Mutations in a minibinder against a Lokiarchaeota protein

The target is the molybdopterin dinucleotide-binding domain-containing protein of Candidatus Lokiarchaeota archaeon.

Target sequence: MKMNLCTVRMIDNDQAREYAFGDEKSLKEKLAVGFINPQDFEEIGLVPSLNIKLTTEFGEVVLANKRDETIPKGTILVPISIWANQLTGVKNDELFYKGFAVDVVGTRDKILEFKDLINKIKKE

Starting binder: SLLNILIKILKDEKKLKKMSENQIQFVFNLAQEEIQEEMPKAKGKNGKKKKELIKLRKEIFEIMLEVF

Backbone model:
Amino acid sequence: MKMNLCTVRMIDNDQAREYAFGDEKSLKEKLAVGFINPQDFEEIGLVPSLNIKLTTEFGEVVLANKRDETIPKGTILVPISIWANQLTGVKNDELFYKGFAVDVVGTRDKILEFKDLINKIKKE
Amino acid sequence: SLLNILIKILKDEKKLKKMSENQIQFVFNLAQEEIQEEMPKAKGKNGKKKKELIKLRKEIFEIMLEVF
């Protein structure tokens, strides 16, 4: 399904202190996620156990999905992260990081861990 | 600025070796957030400030590939 991609700041001051001083939580669980409207969730044919594959002209990535009624229909919100960076890029000296087309489909593919994603990028 | 501090941390191999994987990833993420926050405010001549931010974004990404 074609959607509008927005990458957003998700880390606030309290979260910043937790990540700076804690090493018990995975940033993957907080950041490798796409937030979507429940109507779009159903239109894509998602279930809670399915991941989503996002594709833009700059690349592709597999994320978890979370339903959020506050997300406008037709928009997917993705936290700024190394996962989100796979969807972003530079064209004509302009950074594309929000307000552009993304294809979203359900997938059984796994979400790469941070190191596995880095290693994949190194092999490209 | 906060961005300058974050970049200093990412370029300091001795500091990075003392940090956990999650802490390094967090500093990288925060630097990216600062760059994206600064992008719409960039009002340099001939887009110079925007180009500097794009170059900086590329630099921090390349640092992550080197560190990991």

All structures and outcomes here are computed predictions, not measurements, and real binding may differ.

1. Each mutant is built on and compared with the baseline, the best design so far, initially the starting binder. E34D shortens a glutamate in the binder's third helix that forms a salt bridge with target R9. The mutant ranks far lower and is dropped. It cannot be placed on the target with confidence, so loss of reach to R9 is only a tentative explanation.

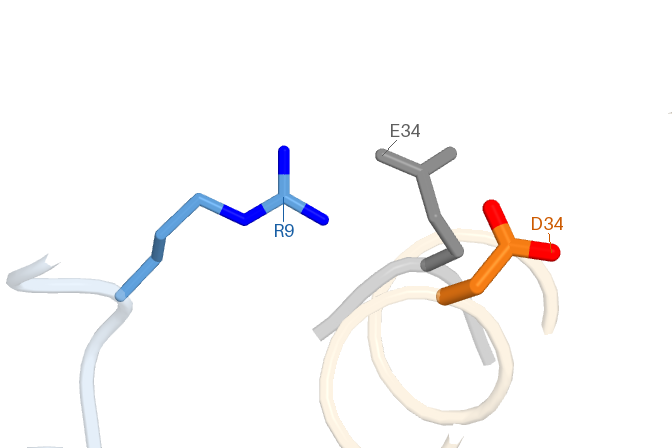
E34D beside target R9, with the old side chain gray, the new one orange and the target blue. Each close-up shows one of several predicted models, with close polar atoms joined by dashes; the discussion ignores those that don't recur across predictions.

2. E37D shortens a glutamate one turn along, which only grazes target R9. Predicted affinity rises, making this the baseline. D37 forms a salt bridge with R9, suggesting that the shorter side chain positions the charge better here.

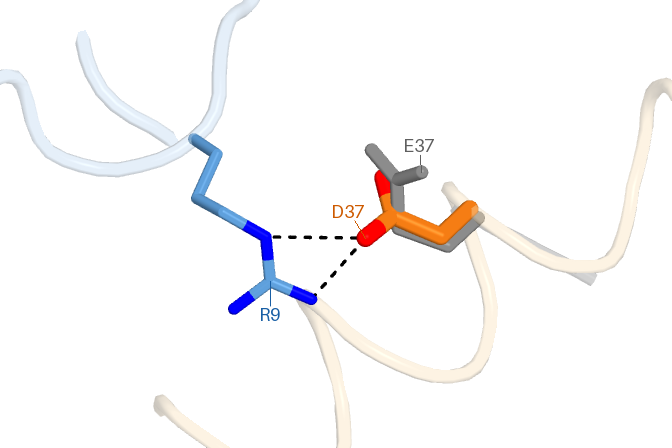
E37D beside target R9.

3. F26M replaces a ring lying against target A16 and Y19. The mutant ranks higher and is kept. M26 retains these partners and adds target I11 and L27, probably because a flexible nonpolar chain can follow this hydrophobic surface more closely.

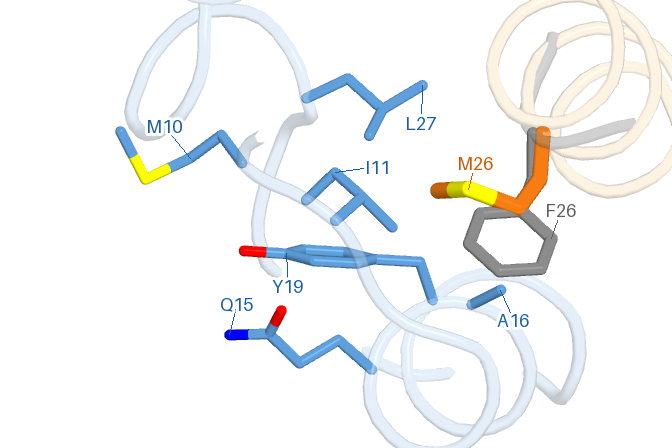
F26M with target I11, A16, Y19 and L27.

4. Q36H replaces a glutamine that hydrogen-bonds to target T7 and rests on I80 and Y97. Predicted affinity falls sharply, and the baseline stands. H36 keeps the packing but misses T7, while binder N29 and Q32 lose their contacts with target I80. These losses may account for the fall.

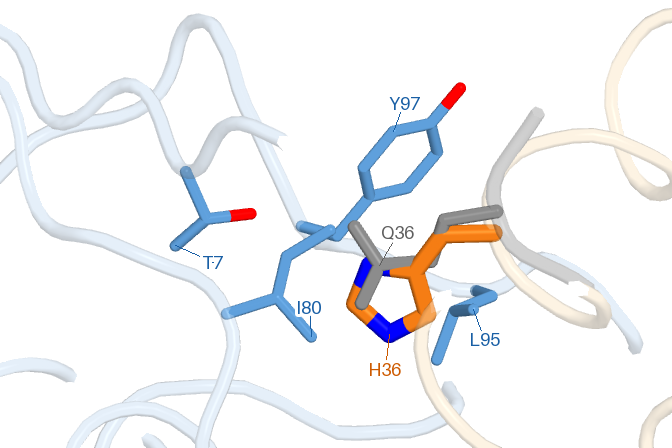
Q36H with target T7, I80 and Y97.

5. N29I/P40D alters an asparagine bonded to the backbone of target I80 and a proline that brushes target Y97. The pair ranks higher and is carried forward. I29 packs against target I11, while D40 hydrogen-bonds to target Y97 and forms a salt bridge with K98. Either the nonpolar contact or the charge pairing could be responsible.

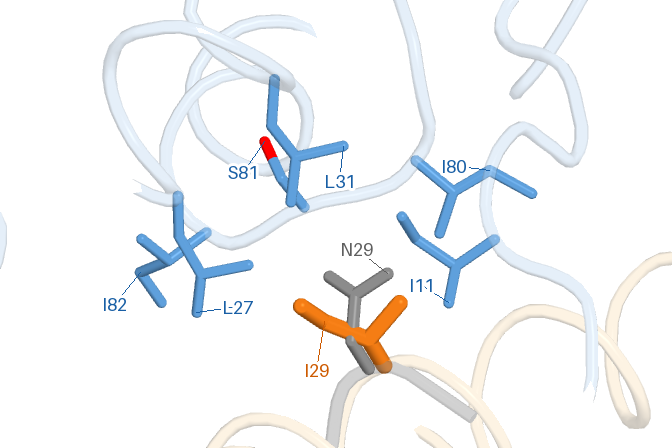
N29I with target I11, L27, I80 and I82.

6. F68Y adds a hydroxyl to the binder's terminal ring, which lies on target F114 and I118. Predicted affinity falls, so F68 stays. Y68 keeps F114 and the backbone hydrogen bond to target K122 but loses I118. The hydroxyl may suit this nonpolar patch poorly.

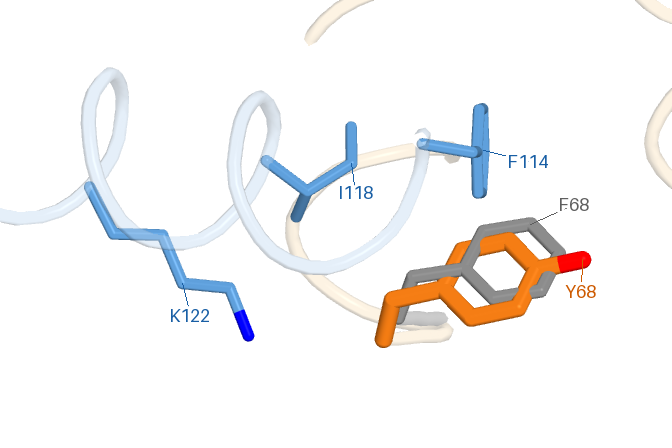
F68Y with target F114, I118 and K122.

7. In M26V/Q32I/E33W/F68Y, the baseline M26 touches target A16, Y19 and L27, Q32 bonds to target N85, and F68 covers target F114 and I118. E33 pairs with target R9 and bonds to the backbone of M10 and I11. The mutant ranks far lower and is discarded. V26 reaches only the target's A16 and A20, I32 and W33 offer packing in place of polar bonds, and binder E34 loses its salt bridge. No single mutation can be blamed.

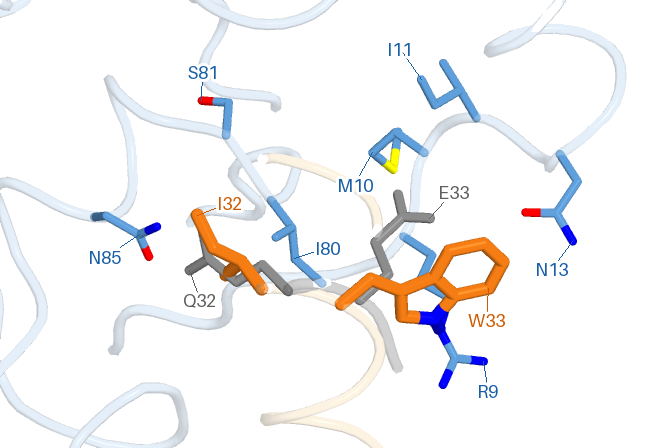
E33W and Q32I with target R9, M10, I11, I80 and N85.

8. M26E/D40W exchanges the methionine on target A16, Y19 and L27 and the aspartate held by target Y97 and K98. Predicted affinity falls steeply, leaving the baseline unchanged. E26 hardly meets Y19, and W40 merely leans on K98. A charge on a hydrophobic patch and a lost salt bridge are both plausible costs.

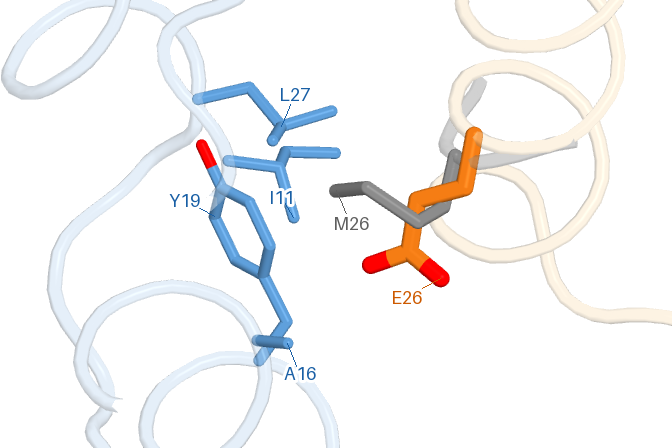
M26E with target I11, A16, Y19 and L27.

9. Q25F replaces a glutamine resting on target F114. This mutant ranks lower and is not retained. The ring adds target L27 and L31, while binder F61 loses target I82. The contacts do not clearly explain the result.

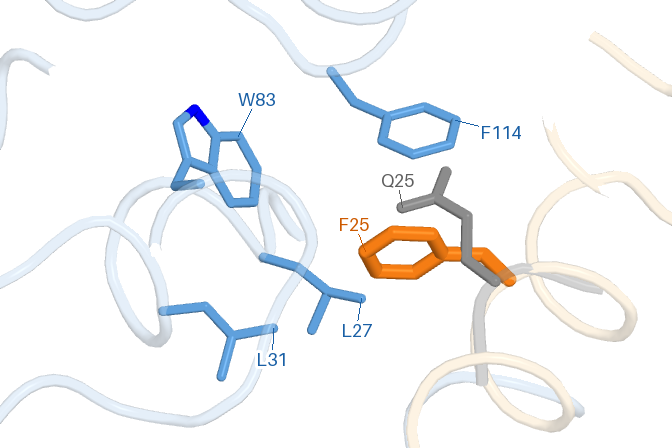
Q25F with target L27, L31 and F114.

10. E33I/R57K changes the glutamate bonded to target R9, M10 and I11, and an arginine in the binder's fourth helix that bonds to target T88 and lies on L95. Predicted affinity falls, and neither is kept. I33 packs on target R9 and I80 without polar bonds, and K57 bonds to target N85 instead of T88. Either change could contribute.

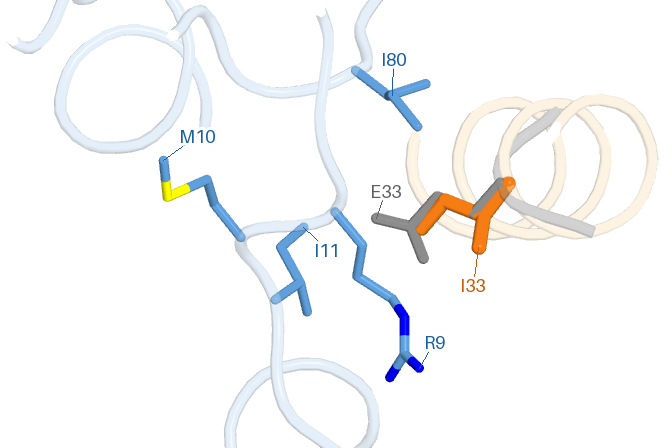
E33I with target R9, M10, I11 and I80.

11. E33Q/R57Y changes the same two residues, with their bonds to the target's R9–I11 loop and T88. The mutant ranks higher and becomes the baseline. Q33 gives up the salt bridge but keeps the backbone hydrogen bonds. Y57 bonds to target N85 and T88 while lying on L95. A ring with a polar tip plausibly suits this mixed surface, though its effect is not isolated.

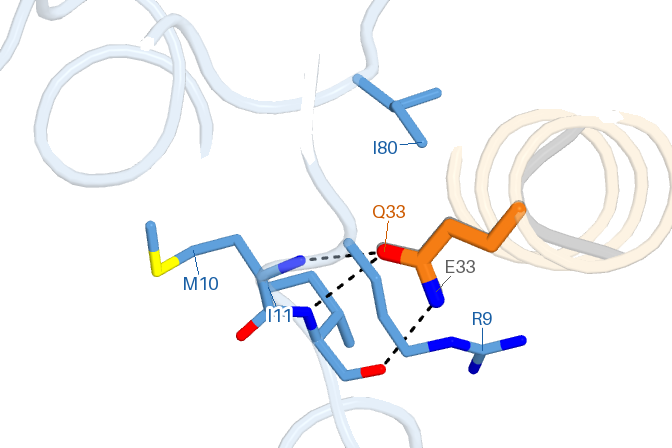
E33Q with target R9, M10, I11 and I80.

12. I54N replaces a fourth-helix isoleucine packed on target V90, E94 and L95. Predicted affinity falls, so I54 remains. N54 bonds to the backbone of target D93 but packs only on V90. The new bond apparently does not repay the lost nonpolar contact.

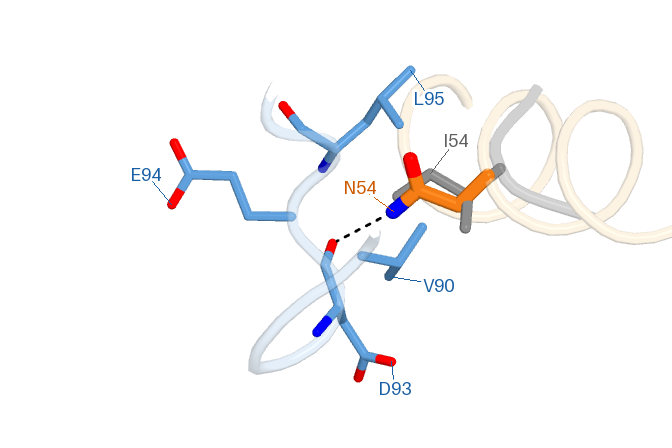
I54N with target V90, D93, E94 and L95.

13. E21D/N22R alters a glutamate paired with target K115 but close to the like-charged E24, and an asparagine that touches target A20 and bonds to the G22 backbone. The ranking is essentially unchanged, and the baseline stands. D21 keeps the salt bridge without crowding E24, while R22 trades the asparagine's contacts for packing on E24. Gains and losses may cancel.

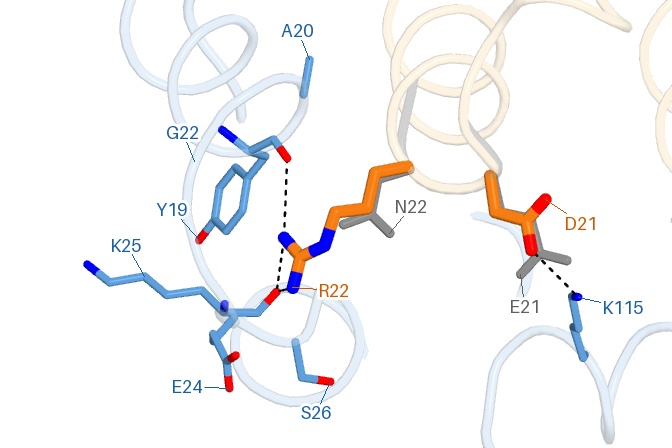
N22R and E21D with target A20, G22, E24 and K115.

14. E21Y/N22H/Y57K/F68Y replaces the residues contacting target K115, A20 and G22, N85 and T88, and F114 and I118, respectively. The mutant ranks far lower and is dropped. Y21 makes no salt bridge, H22 shifts to target Y19 and E24, and K57 misses T88. Y68, unfavorable alone, keeps I118 here, so several losses probably combine.

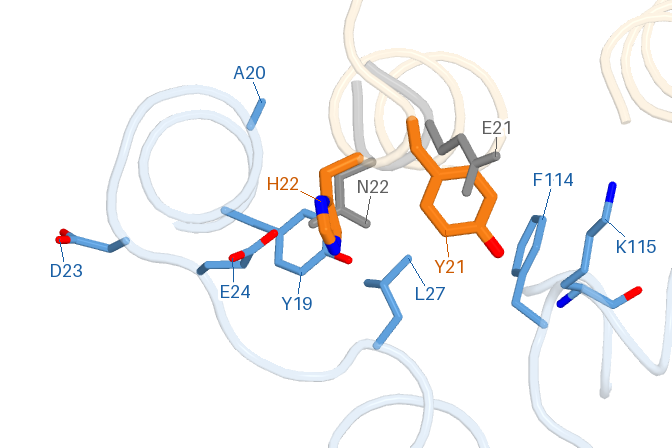
N22H and E21Y with target Y19, E24, F114 and K115.

15. Q33F replaces the glutamine bonded to the backbone of target M10 and I11. Predicted affinity holds about level, and Q33 is retained. F33 packs on target R9, I11 and I80, but the backbone bonds disappear, as do the salt bridges from binder E34 and D37. Aromatic packing seems able to offset these losses.

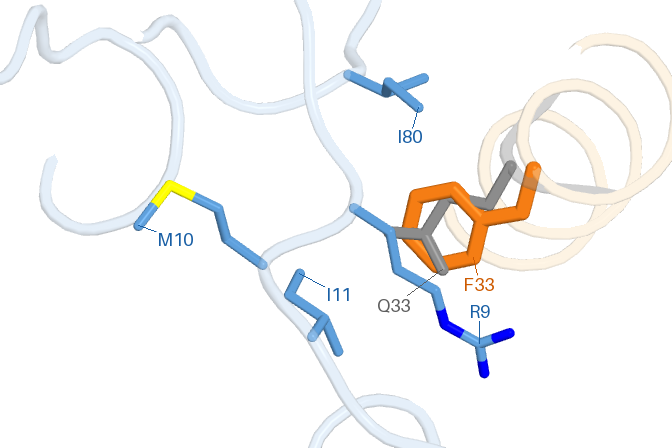
Q33F with target R9, M10, I11 and I80.

16. N22I/M26K/F28L/M39S changes the asparagine at target A20 and G22, the methionine on the patch around target A16, the ring on target I82, and the methionine on target L95 and Y97. Ranking far lower, it is discarded. I22 moves to target D23, E24 and L27, K26 keeps only Y19, L28 makes no stable contact, and S39 loses L95. The combined loss of hydrophobic packing is the likely cause.

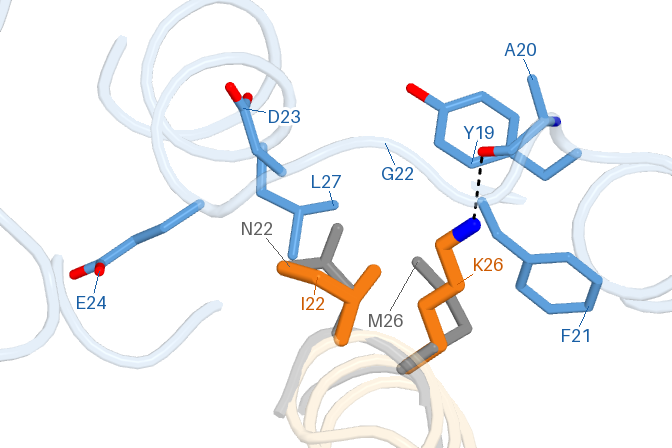
M26K and N22I with target Y19, D23, E24 and L27.

17. N22Q/M26F/Q36Y/F68M replaces the residues bonded to target G22, packed around A16, bonded to T7, and lying on F114 and I118, respectively. Predicted affinity falls, and the baseline is unchanged. Q22 and F26 broaden their contacts, but Y36 makes no bond to T7 and M68 misses I118. These losses may outweigh the gains.

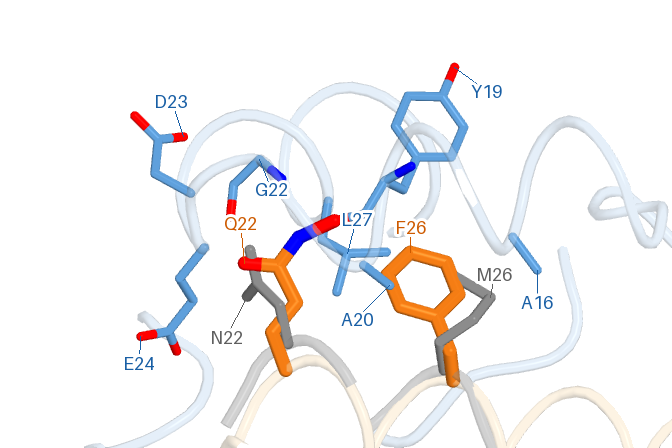
M26F and N22Q with target A16, Y19, A20, G22 and L27.

18. N22L/F28W/Q36H/F61N alters the asparagine at target A20 and G22, the ring on target I82, the glutamine bonded to target T7, and a fourth-helix ring on target I82, N85 and I121. The mutant ranks higher and is adopted. L22 packs on target A20, D23 and E24, W28 spreads over target S81, I82 and N85, and N61 bonds to N85. Unlike in mutant 4, H36 bonds to T7, suggesting that its fit depends on the surrounding residues. The credit cannot be divided among the mutations.

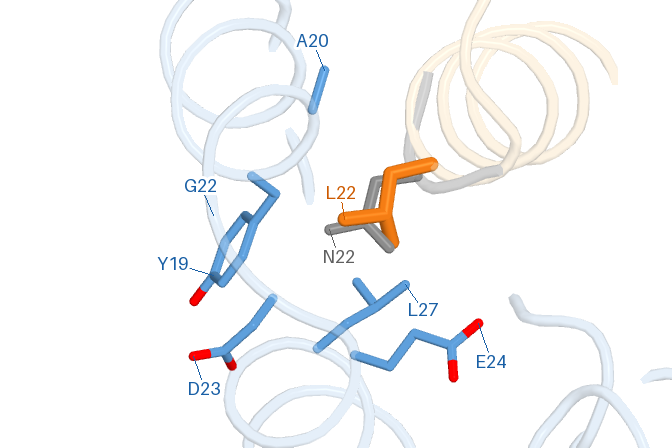
N22L with target A20, G22, D23 and E24.

Mutant 18 is the best design overall. It carries N22L/F26M/F28W/N29I/E33Q/Q36H/E37D/P40D/R57Y/F61N and ranks far higher than the starting binder, with a confidently predicted interface.

Final binder: SLLNILIKILKDEKKLKKMSELQIQMVWILAQQEIHDEMDKAKGKNGKKKKELIKLYKEINEIMLEVF

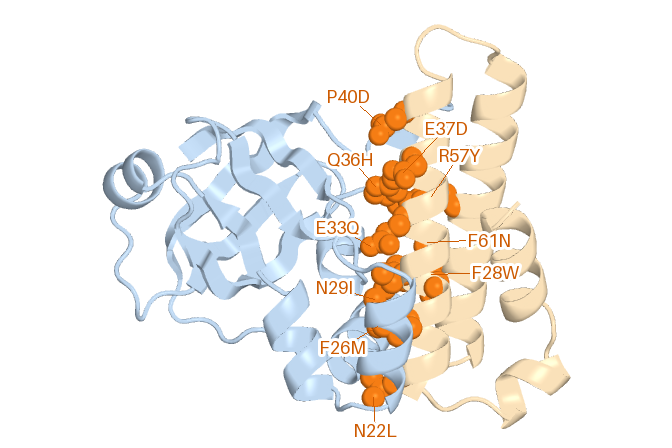
The final complex, with the target pale blue, the binder pale orange and side chains that differ from the start as orange spheres.

The predictions favor a binder whose third and fourth helices combine nonpolar packing with well-placed polar groups. The clearest preferences, from single mutations, are glutamate at binder position 34 and aspartate at 37 facing target R9, flexible methionine at 26 on target A16, Y19 and L27, isoleucine at 54 on target V90 and L95, and phenylalanine at 68 on target F114 and I118.

Evidence from combined mutations supports isoleucine at 29 against target I11, a large ring at 28 on target I82, aspartate at 40 for target Y97 and K98, and tyrosine at 57 for target T88 and L95. Position 36 appears to need a hydrogen bond to target T7, while 33 accepts either a backbone-binding amide or a phenyl ring.

The predictions argue against shortening E34, adding a ring at 25 or a hydroxyl at 68, and making 54 polar. Less certainly, they disfavor charge at 26 and lysine at 57.